Substitutions in a nanobody directed at a DUF1292 protein

The target was a DUF1292 domain-containing protein from Paenibacillus, or possibly one domain of it: MMKYGAEHEEHQFDLKFREAEERGQWRDLYLDLTFKAGQAQPEDLEDPSVLVICNQHGDIVQIVLHDGGCDCEFQFTPMEKAQIEDFVAKHVSV

The starting nanobody, numbered sequentially along its chain and not by an antibody scheme, was: QVQLVESGGGLVQPGRSLRLSCAASGYDLSRHESAWYRQAPGKQRELVASILGTGFILYADSVKGRFTISRDNGKNTVYLQMNSLKPEDTAVYYCNVGRLKYWGQGTQVTVSS

Folding the sequences together gives this model.
């Protein structure tokens, strides 16, 4: 995860599909996120989850890290986004 | 307590422009998602534009290229610049912050000759 003013770390996640919500031409996928064993959750990240925004064809257009259901200062690295994309492709019908 | 006050709506002719403003109090818009939704009579409320805390911007296809969302953190205000307005843009426009949590009262936009 990347944060302003700090060195980034690559994390491994356990992901679980929670729900999908349609917002007009967009489909939001909400995923539960748990850090894998041996991964240190950042201290200032209290209630992490994932918002995946898809278009109407199921293409992912953005992946957003949430804290407490809102945007936060952390961002996923490209490798972390790849984990999330792989999870969605294998486990979520869009 | 969170308050959102929309302004800038009105009646305009097709092809004209309006700028909507949403001034927030009790909620810091910097680094948080702000969005504009609209609801036309007989339709469901739909996302028009959003600006994420990261600065990433999302537009509905129907408004892309005509509408611009922006945020002024110094004024704690989010804007929607609406150019080249069409009759199809007629709706009540709602400011939303906190990911569907807090809503303004709405401002009417009517595009008619």
């Amino acid at each position: 995860m990347m944060k302003y003013g700090a060195e980034h770390e690559e994390h491994q996640f356990d992901l679980k599909f929670r729900e999908a919500e349609e917002r007009g031409q967009w489909r939001d996928l909400y995923l539960d996120l748990t850090f894998k064993a041996g991964q240190a959750q950042p201290e200032d990240l209290e209630d992490p989850s994932v918002l995946v925004i898809c278009n109407q064809h199921g293409d992912i257009v953005q992946i957003v890290l949430h804290d407490g259901g809102c945007d936060c200062e952390f961002q996923f690295t490209p490798m972390e986004k790849a984990q999330i994309e792989d999870f969605v492709a294998k486990h979520v019908s869009v | 307590q969170v308050q959102l006050v929309e302004s800038g709506g009105g009646l305009v002719q097709p092809g004209r422009s309006l700028r909507l403003s949403c001034a927030a109090s009790g909620y810091d818009l910097s680094r948080h998602e702000s969005a504009w939704y609209r609801q036309a009579p007989g339709k469901q409320r739909e996302l028009v534009a959003s600006i994420l805390g990261t600065g990433f911007i999302l537009y509905a296809d129907s408004v892309k290229g005509r509408f611009t969302i922006s945020r002024d953190n110094g004024k704690n205000t989010v804007y929607l610049q609406m150019n080249s307005l069409k009759p199809e843009d007629t709706a009540v426009y709602y400011c939303n912050v906190g990911r569907l949590k807090y809503w303004g009262q709405g401002t009417q936009v009517t595009v008619s000759s």

All structures and effects on binding described here were computed, not measured.

1. In complex with the target, the binder's Thr54→His substitution was predicted to be affinity-neutral. It replaced a small hydroxyl-bearing side chain in CDR2 with an imidazole ring. Neither the starting design nor the mutant could be placed reliably on the target, so there were no contacts to compare. The starting design remained the reference, the best design so far and the one on which the next mutant was built.

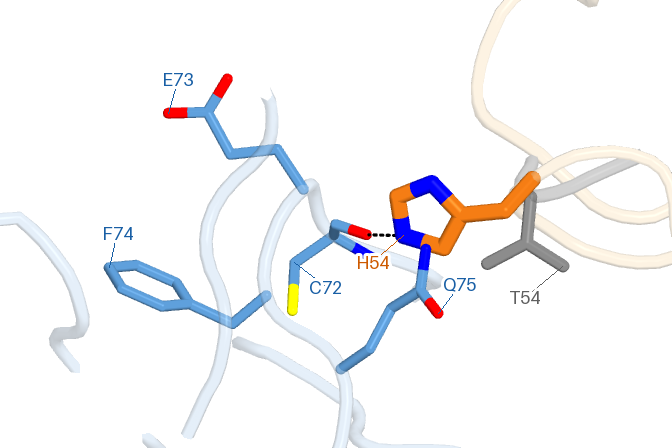
Thr54→His near target Cys72, Glu73, Phe74 and Gln75, with the old side chain in gray, the new one in orange and the target's residues in blue. Here and below, any dashes link polar atoms that lie close in one sampled model; only those that persist from model to model count as bonds in the text.

2. The Glu33→His mutant lost predicted affinity. The substitution removed a negative charge from CDR1 and put a largely neutral ring in its place. The binding mode was uncertain both before and after, so the loss could not be traced to any particular interaction. Glu33 was kept.

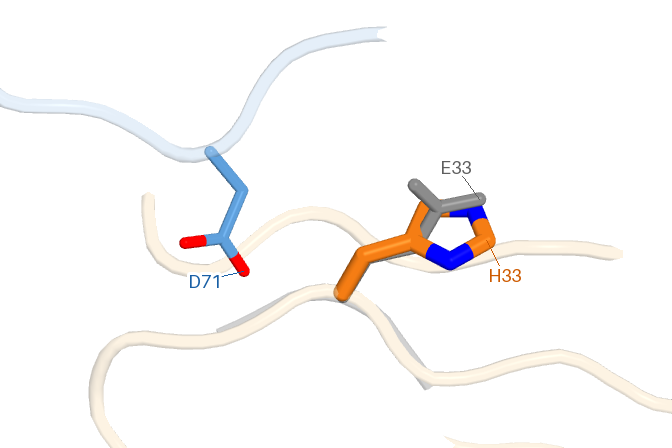
Glu33→His near target Asp71, with the old binder laid onto the new pose.

3. Compared with the reference, the binder carrying Arg99→Tyr showed a gain in predicted affinity. With arginine at this CDR3 position there had been no dependable model of the complex. Tyr99 now formed hydrogen bonds to target Asp28 and Tyr30 and lay against Tyr30, Leu51 and His66, all of them strand residues. A rigid ring with a polar tip probably suited this mixed aromatic, aliphatic and polar patch better than a long, flexible cation did. This mutant became the reference.

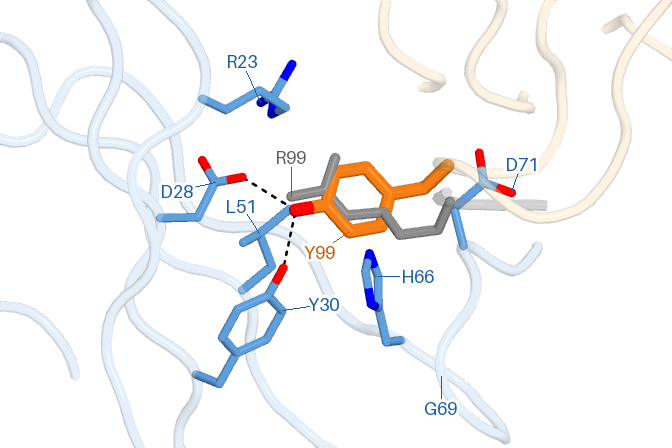
Arg99→Tyr among target residues including Asp28, Tyr30, Leu51 and His66.

4. Computed against the reference, the outcome of Tyr99→His was positive for binding. The smaller ring kept the hydrogen bond to target Tyr30 and the contact with His66, but gave up the bond to Asp28 and the packing against Tyr30 and Leu51. Elsewhere, binder Leu47 reached target Trp26, and binder Glu33 came close to the like-charged Asp71. Binder His32 and Phe56 lost touch with target Cys72 and Val61, respectively, and binder Tyr59 lost a backbone hydrogen bond to Gln25. These contacts did not readily account for the improvement. His99 was carried forward.

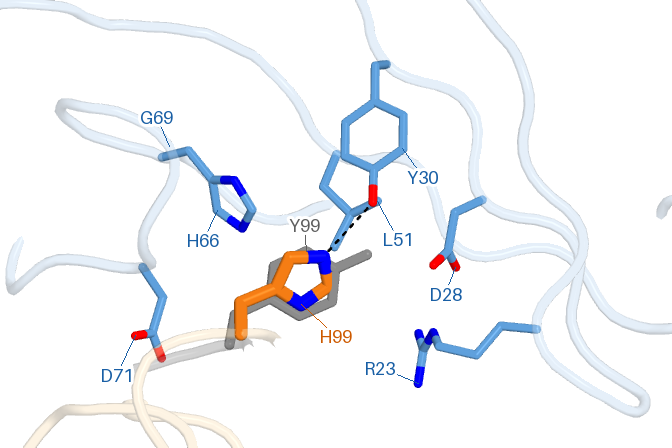
Tyr99→His with target Asp28, Tyr30, Leu51 and His66 among the residues drawn.

5. Arg31→Tyr was predicted to be a strongly affinity-enhancing substitution. In CDR1, Arg31 had rested against the target loop residues Tyr4 and Glu73 and formed a salt bridge with the latter. Tyr31 kept both packing contacts without the salt bridge. Meanwhile, binder Glu33 gained a salt bridge to target Arg23 and moved clear of Asp71, binder Leu47 exchanged target Trp26 for Arg23, and binder Phe56 regained Val61. An exposed salt bridge is often worth little, and the ring may have allowed a better fit across the whole interface. The mutant became the reference.

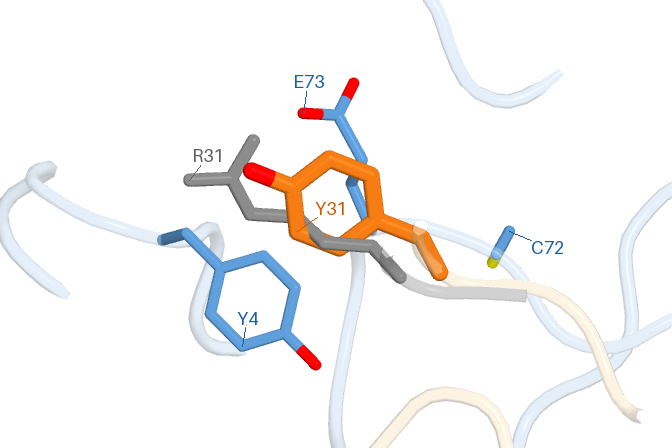
Arg31→Tyr beside target Tyr4, Cys72 and Glu73.

6. The His99→Val mutant suffered a large loss of predicted affinity. In the reference, this CDR3 histidine had been hydrogen-bonded to target Tyr30 and in contact with Leu51 and His66. With valine, the complex could no longer be modelled with confidence. Valine is short and branched and has no side-chain hydrogen-bonding group, so hydrophobicity alone was apparently insufficient at a site that had accepted two polar rings. His99 stayed.

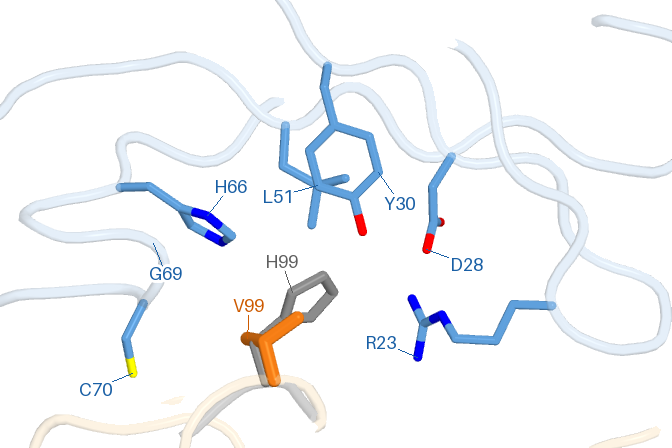
His99→Val near target Tyr30, Leu51 and His66, with the mutant laid onto the earlier design's pose.

7. Relative to the reference, the binder carrying Leu58→Ile showed a loss of computed affinity. Leu58, in CDR2, had sat against the hydrophobic strand residues Trp26 and Ile53 of the target. Ile58 touched Gln25 and Trp26 instead, and the whole binder shifted. New hydrogen bonds joined binder Tyr27 to target Asp71 and binder Glu33 to Trp26, and binder Leu47 met Gly24. However, the binder's Tyr31 left Glu73, its Tyr37 left Arg23, and its Glu33 lost a backbone hydrogen bond to Asp71. Since the two side chains are isomers, shape was the likely cause. Leu58 was retained.

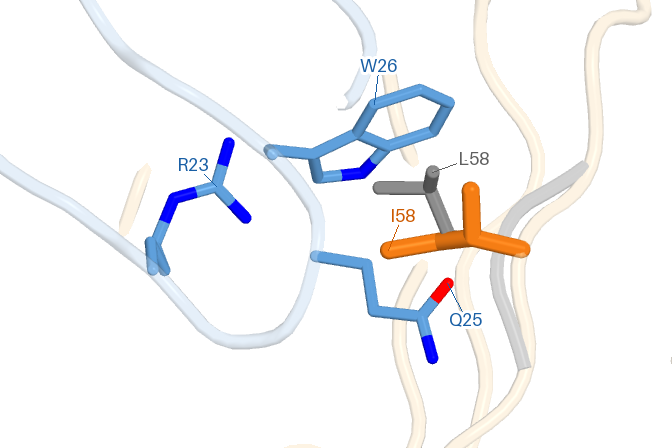
Leu58→Ile near target Arg23, Gln25 and Trp26, with the old binder laid onto the new pose.

8. The computed outcome of Leu52→Ser against the reference was strongly negative for binding. Leu52, in CDR2, had leaned on Gln62 in a target strand, whereas the serine mutant had no well-defined position on the target. Serine offers much less nonpolar surface, which suggested that the leucine's bulk helped seat this loop even against a polar neighbour. The substitution was dropped.

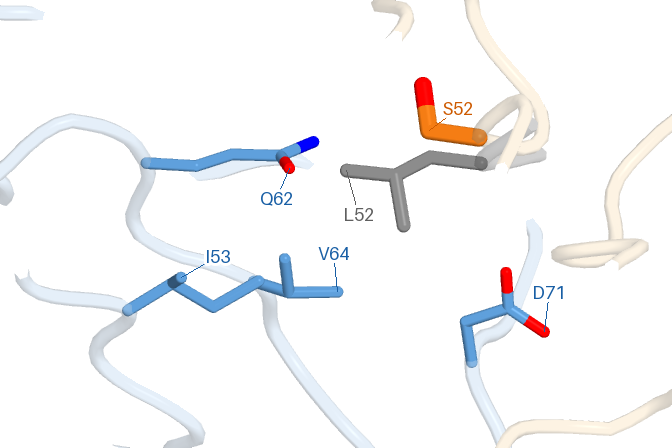
Leu52→Ser near target Ile53, Gln62, Val64 and Asp71.

9. For the modelled complex, Leu58→Phe was a sharply affinity-reducing substitution. The phenyl ring kept the contact with target Trp26, but lost Ile53 and lay against the loop residues Gly24 and Gln25. Binder His32 picked up target Asp71, while binder Tyr37 parted from Arg23. Both replacements for Leu58 had thus given up Ile53, suggesting that leucine's particular shape let it touch Trp26 and Ile53 together. The reference was unchanged.

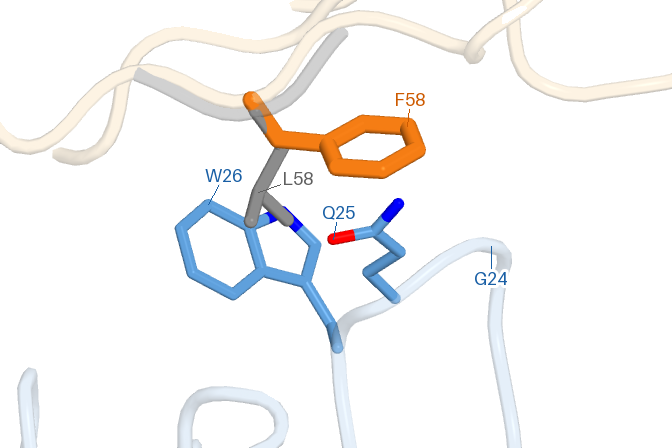
Leu58→Phe beside target Gly24, Gln25 and Trp26, with the old binder laid onto the new pose.

10. The Ser50→Ile mutant gained predicted affinity. Both the old and the new side chain at this CDR2 position only grazed target Arg23, and the one change noted elsewhere was that binder Tyr37 no longer rested on that arginine. The contacts therefore did not explain the gain. A β-branched hydrophobic residue might have steadied the binder's own structure, but that was conjecture. Ile50 joined Tyr31 and His99 in the new reference.

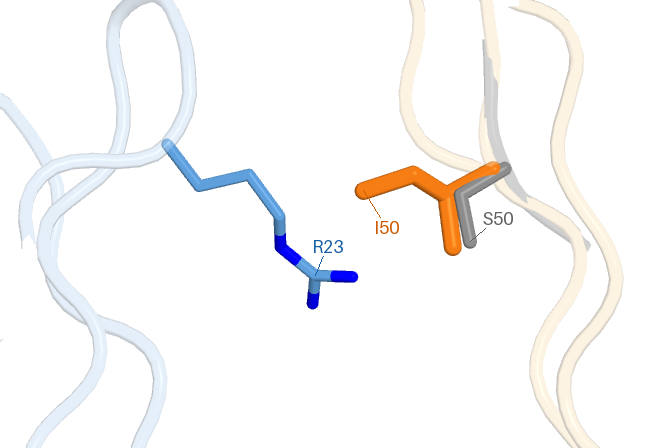
Ser50→Ile next to target Arg23.

11. In comparison with the reference, the binder carrying Glu33→Tyr showed a large drop in predicted affinity. Glu33, in CDR1, had made a salt bridge with target Arg23 and a backbone hydrogen bond to Asp71, although it again lay near the negative charge of that aspartate. The tyrosine mutant yielded no trustworthy arrangement of the two proteins. A bulky, neutral ring could not reproduce the ion pair, which was probably worth more than any relief from repulsion. Glu33 was kept.

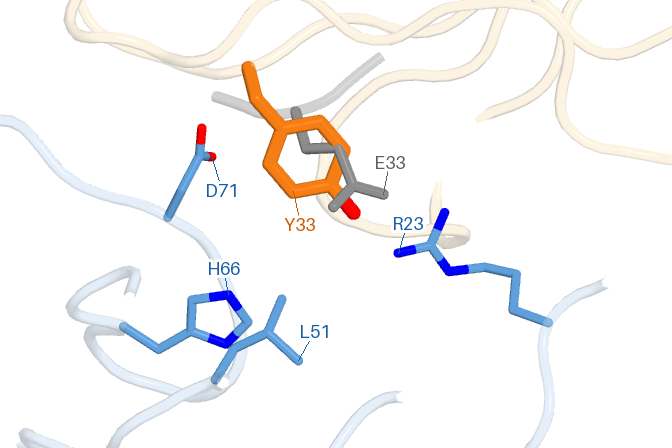
Glu33→Tyr among target Arg23, Leu51, His66 and Asp71.

12. Computed against the reference, Leu52→Tyr came out strongly negative for binding. In this reference, the CDR2 leucine touched target Ile53 as well as Gln62, and with tyrosine the placement of the binder became uncertain. Since both a smaller and a larger residue had now fared badly, the site appeared to favor a nonpolar side chain of moderate size. Leu52 remained.

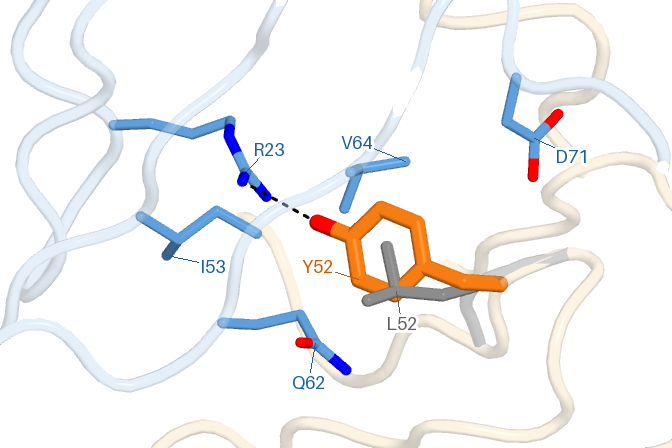
Leu52→Tyr with target Ile53, Gln62 and Val64 among the residues drawn.

13. Glu33→Arg was predicted to reduce the binder's affinity greatly. The glutamate had paired with target Arg23 while sitting close to Asp71, and reversing its charge left no reliable model of the complex. An arginine could in principle have attracted Asp71, but it would also have faced the positive charge of Arg23. Together with the histidine and tyrosine mutants, this suggested that Arg23 was the more important charge to complement. The substitution was not adopted.

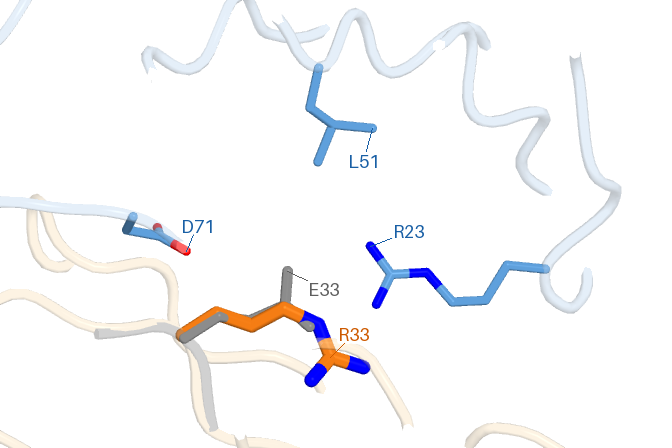
Glu33→Arg near target Arg23, Leu51 and Asp71, with the mutant laid onto the earlier design's pose.

14. The Tyr31→Arg mutant, which restored the original CDR1 residue, lost computed affinity. Like the tyrosine, the arginine lay against target Glu73, but this time it formed no salt bridge. Binder His32 gained a hydrogen bond to the backbone of target Asp71, while both His32 and His99 lost contact with target Cys70. Tyrosine had now been preferred in two backgrounds, perhaps because it helped the neighbouring residues settle against the target. Tyr31 stayed.

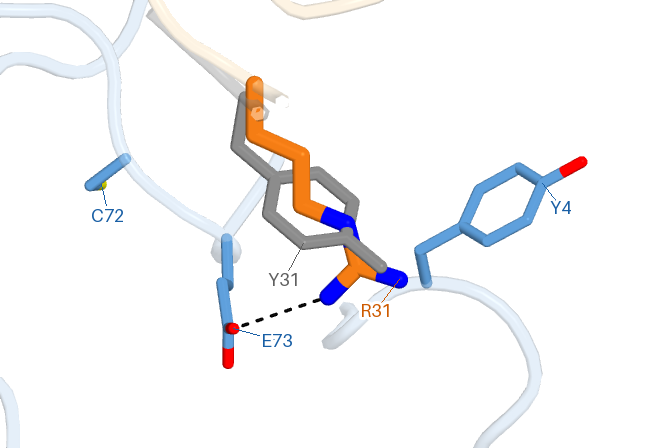
Tyr31→Arg beside target Tyr4, Cys72 and Glu73.

15. Set against the reference, the binder carrying Leu52→Lys showed a severe loss of predicted affinity. The leucine's contacts with target Ile53 and Gln62 gave way to a complex too uncertain to interpret. Lysine has a long aliphatic stem, but it is unbranched and ends in a charge that is costly to bury. Like serine and tyrosine, it probably failed to supply the compact nonpolar surface that this CDR2 position needed. Leu52 was retained.

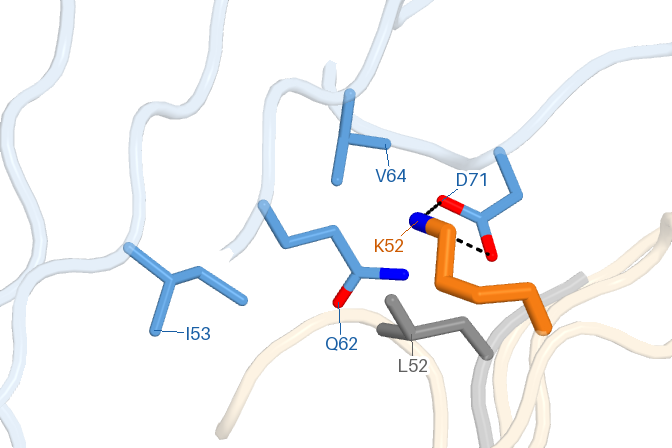
Leu52→Lys near target Ile53, Gln62, Val64 and Asp71.

16. The computed effect of Leu100→Asn, relative to the reference, was negative for binding. Leu100, in CDR3, had only brushed target Arg23 and Tyr30, and the polar asparagine kept just the faint contact with Arg23. Binder Glu33 also lost its backbone hydrogen bond to target Asp71. The direct contacts were too light to explain much, so the leucine may have acted indirectly by supporting nearby binder residues. The reference stood.

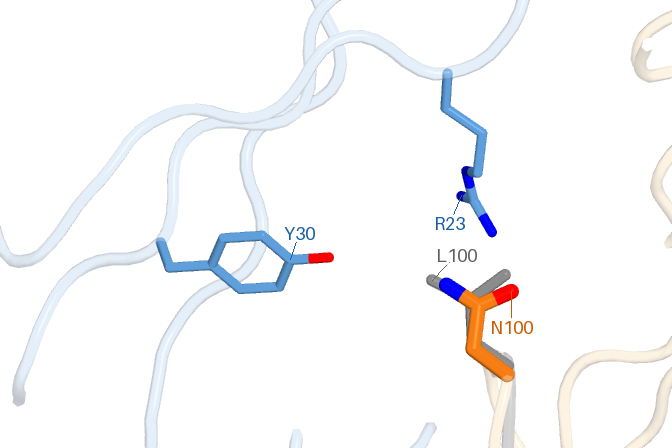
Leu100→Asn near target Arg23 and Tyr30.

17. In the predicted complex, His99→Arg was a strongly affinity-reducing substitution. His99 had been hydrogen-bonded to target Tyr30 and nestled among Tyr30, Leu51, His66 and Cys70. Returning to the original arginine left the binder without a credible docking position, even with Tyr31 and Ile50 present. Arginine can donate hydrogen bonds, so the failure pointed to its length, flexibility or charge. Of the four residues tried at this CDR3 position, only the two polar rings supported a defined interface. His99 was kept.

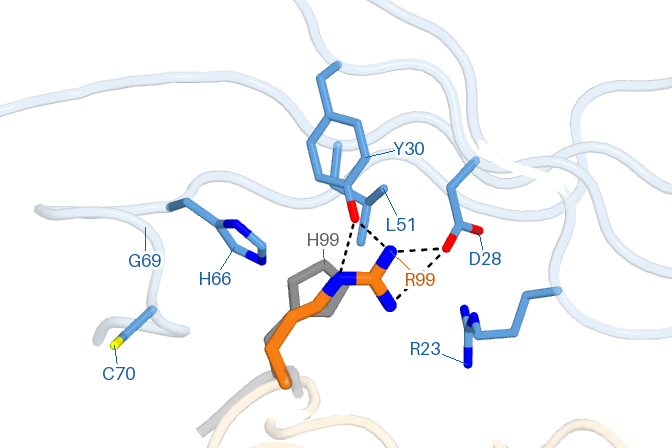
His99→Arg among target residues including Tyr30, Leu51, His66 and Cys70.

18. The Gly98→Thr mutant lost a great deal of predicted affinity. Gly98, in CDR3, had lain just within reach of the target loop residues Gly69 and Cys70, and with threonine no binding mode could be assigned with confidence. A branched side chain may have crowded that loop, or restricted the backbone conformation that presented the adjacent His99. Gly98 was retained.

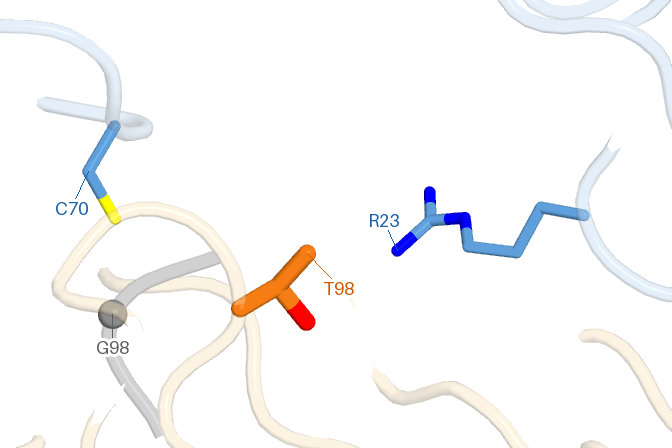
Gly98→Thr near target Arg23 and Cys70, with the mutant laid onto the earlier design's pose.

The best design overall was the reference established by mutant 10, carrying Arg31→Tyr/Ser50→Ile/Arg99→His. It was predicted to bind far better than the starting nanobody, and its interface was modelled with confidence. Its sequence was: QVQLVESGGGLVQPGRSLRLSCAASGYDLSYHESAWYRQAPGKQRELVAIILGTGFILYADSVKGRFTISRDNGKNTVYLQMNSLKPEDTAVYYCNVGHLKYWGQGTQVTVSS

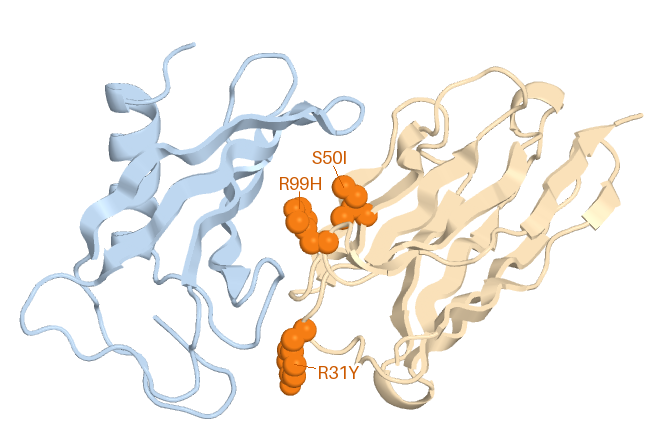
The whole final complex, with the target in pale blue, the binder in pale orange and the side chains that differ from the start as orange spheres.

Against this target, the predictions favored a polar ring at binder position 99, preferably histidine, hydrogen-bonded to target Tyr30 and touching Leu51, His66 and Cys70, with glycine before it and leucine after it. In CDR1, they favored tyrosine at 31 against target Glu73 and glutamate at 33 opposite Arg23, despite the nearby Asp71. In CDR2, they favored leucine at 52 against target Ile53 and Gln62, and leucine at 58 against Trp26 and Ile53. Isoleucine was preferred to serine at 50, for reasons the contacts did not reveal.

Other binder residues completed the modelled interface without being tested in it. His32 met target Cys70, Gly53 made a backbone hydrogen bond to Asp71, Thr54 touched Gln75, and Phe56 covered Val61 and Gln62. From the framework, Leu47 lay against target Arg23 and Trp26, and Asp61 hydrogen-bonded to Gln25.

The predictions argued against arginine at binder positions 31, 33 or 99, even with acidic target residues nearby, and against removing the negative charge at 33. They also disfavored valine at 99, threonine at 98, asparagine at 100, and small, aromatic or charged replacements at 52. At 58, even other hydrophobic residues did worse, so the side chain appeared to need leucine's shape as well as its nonpolar character.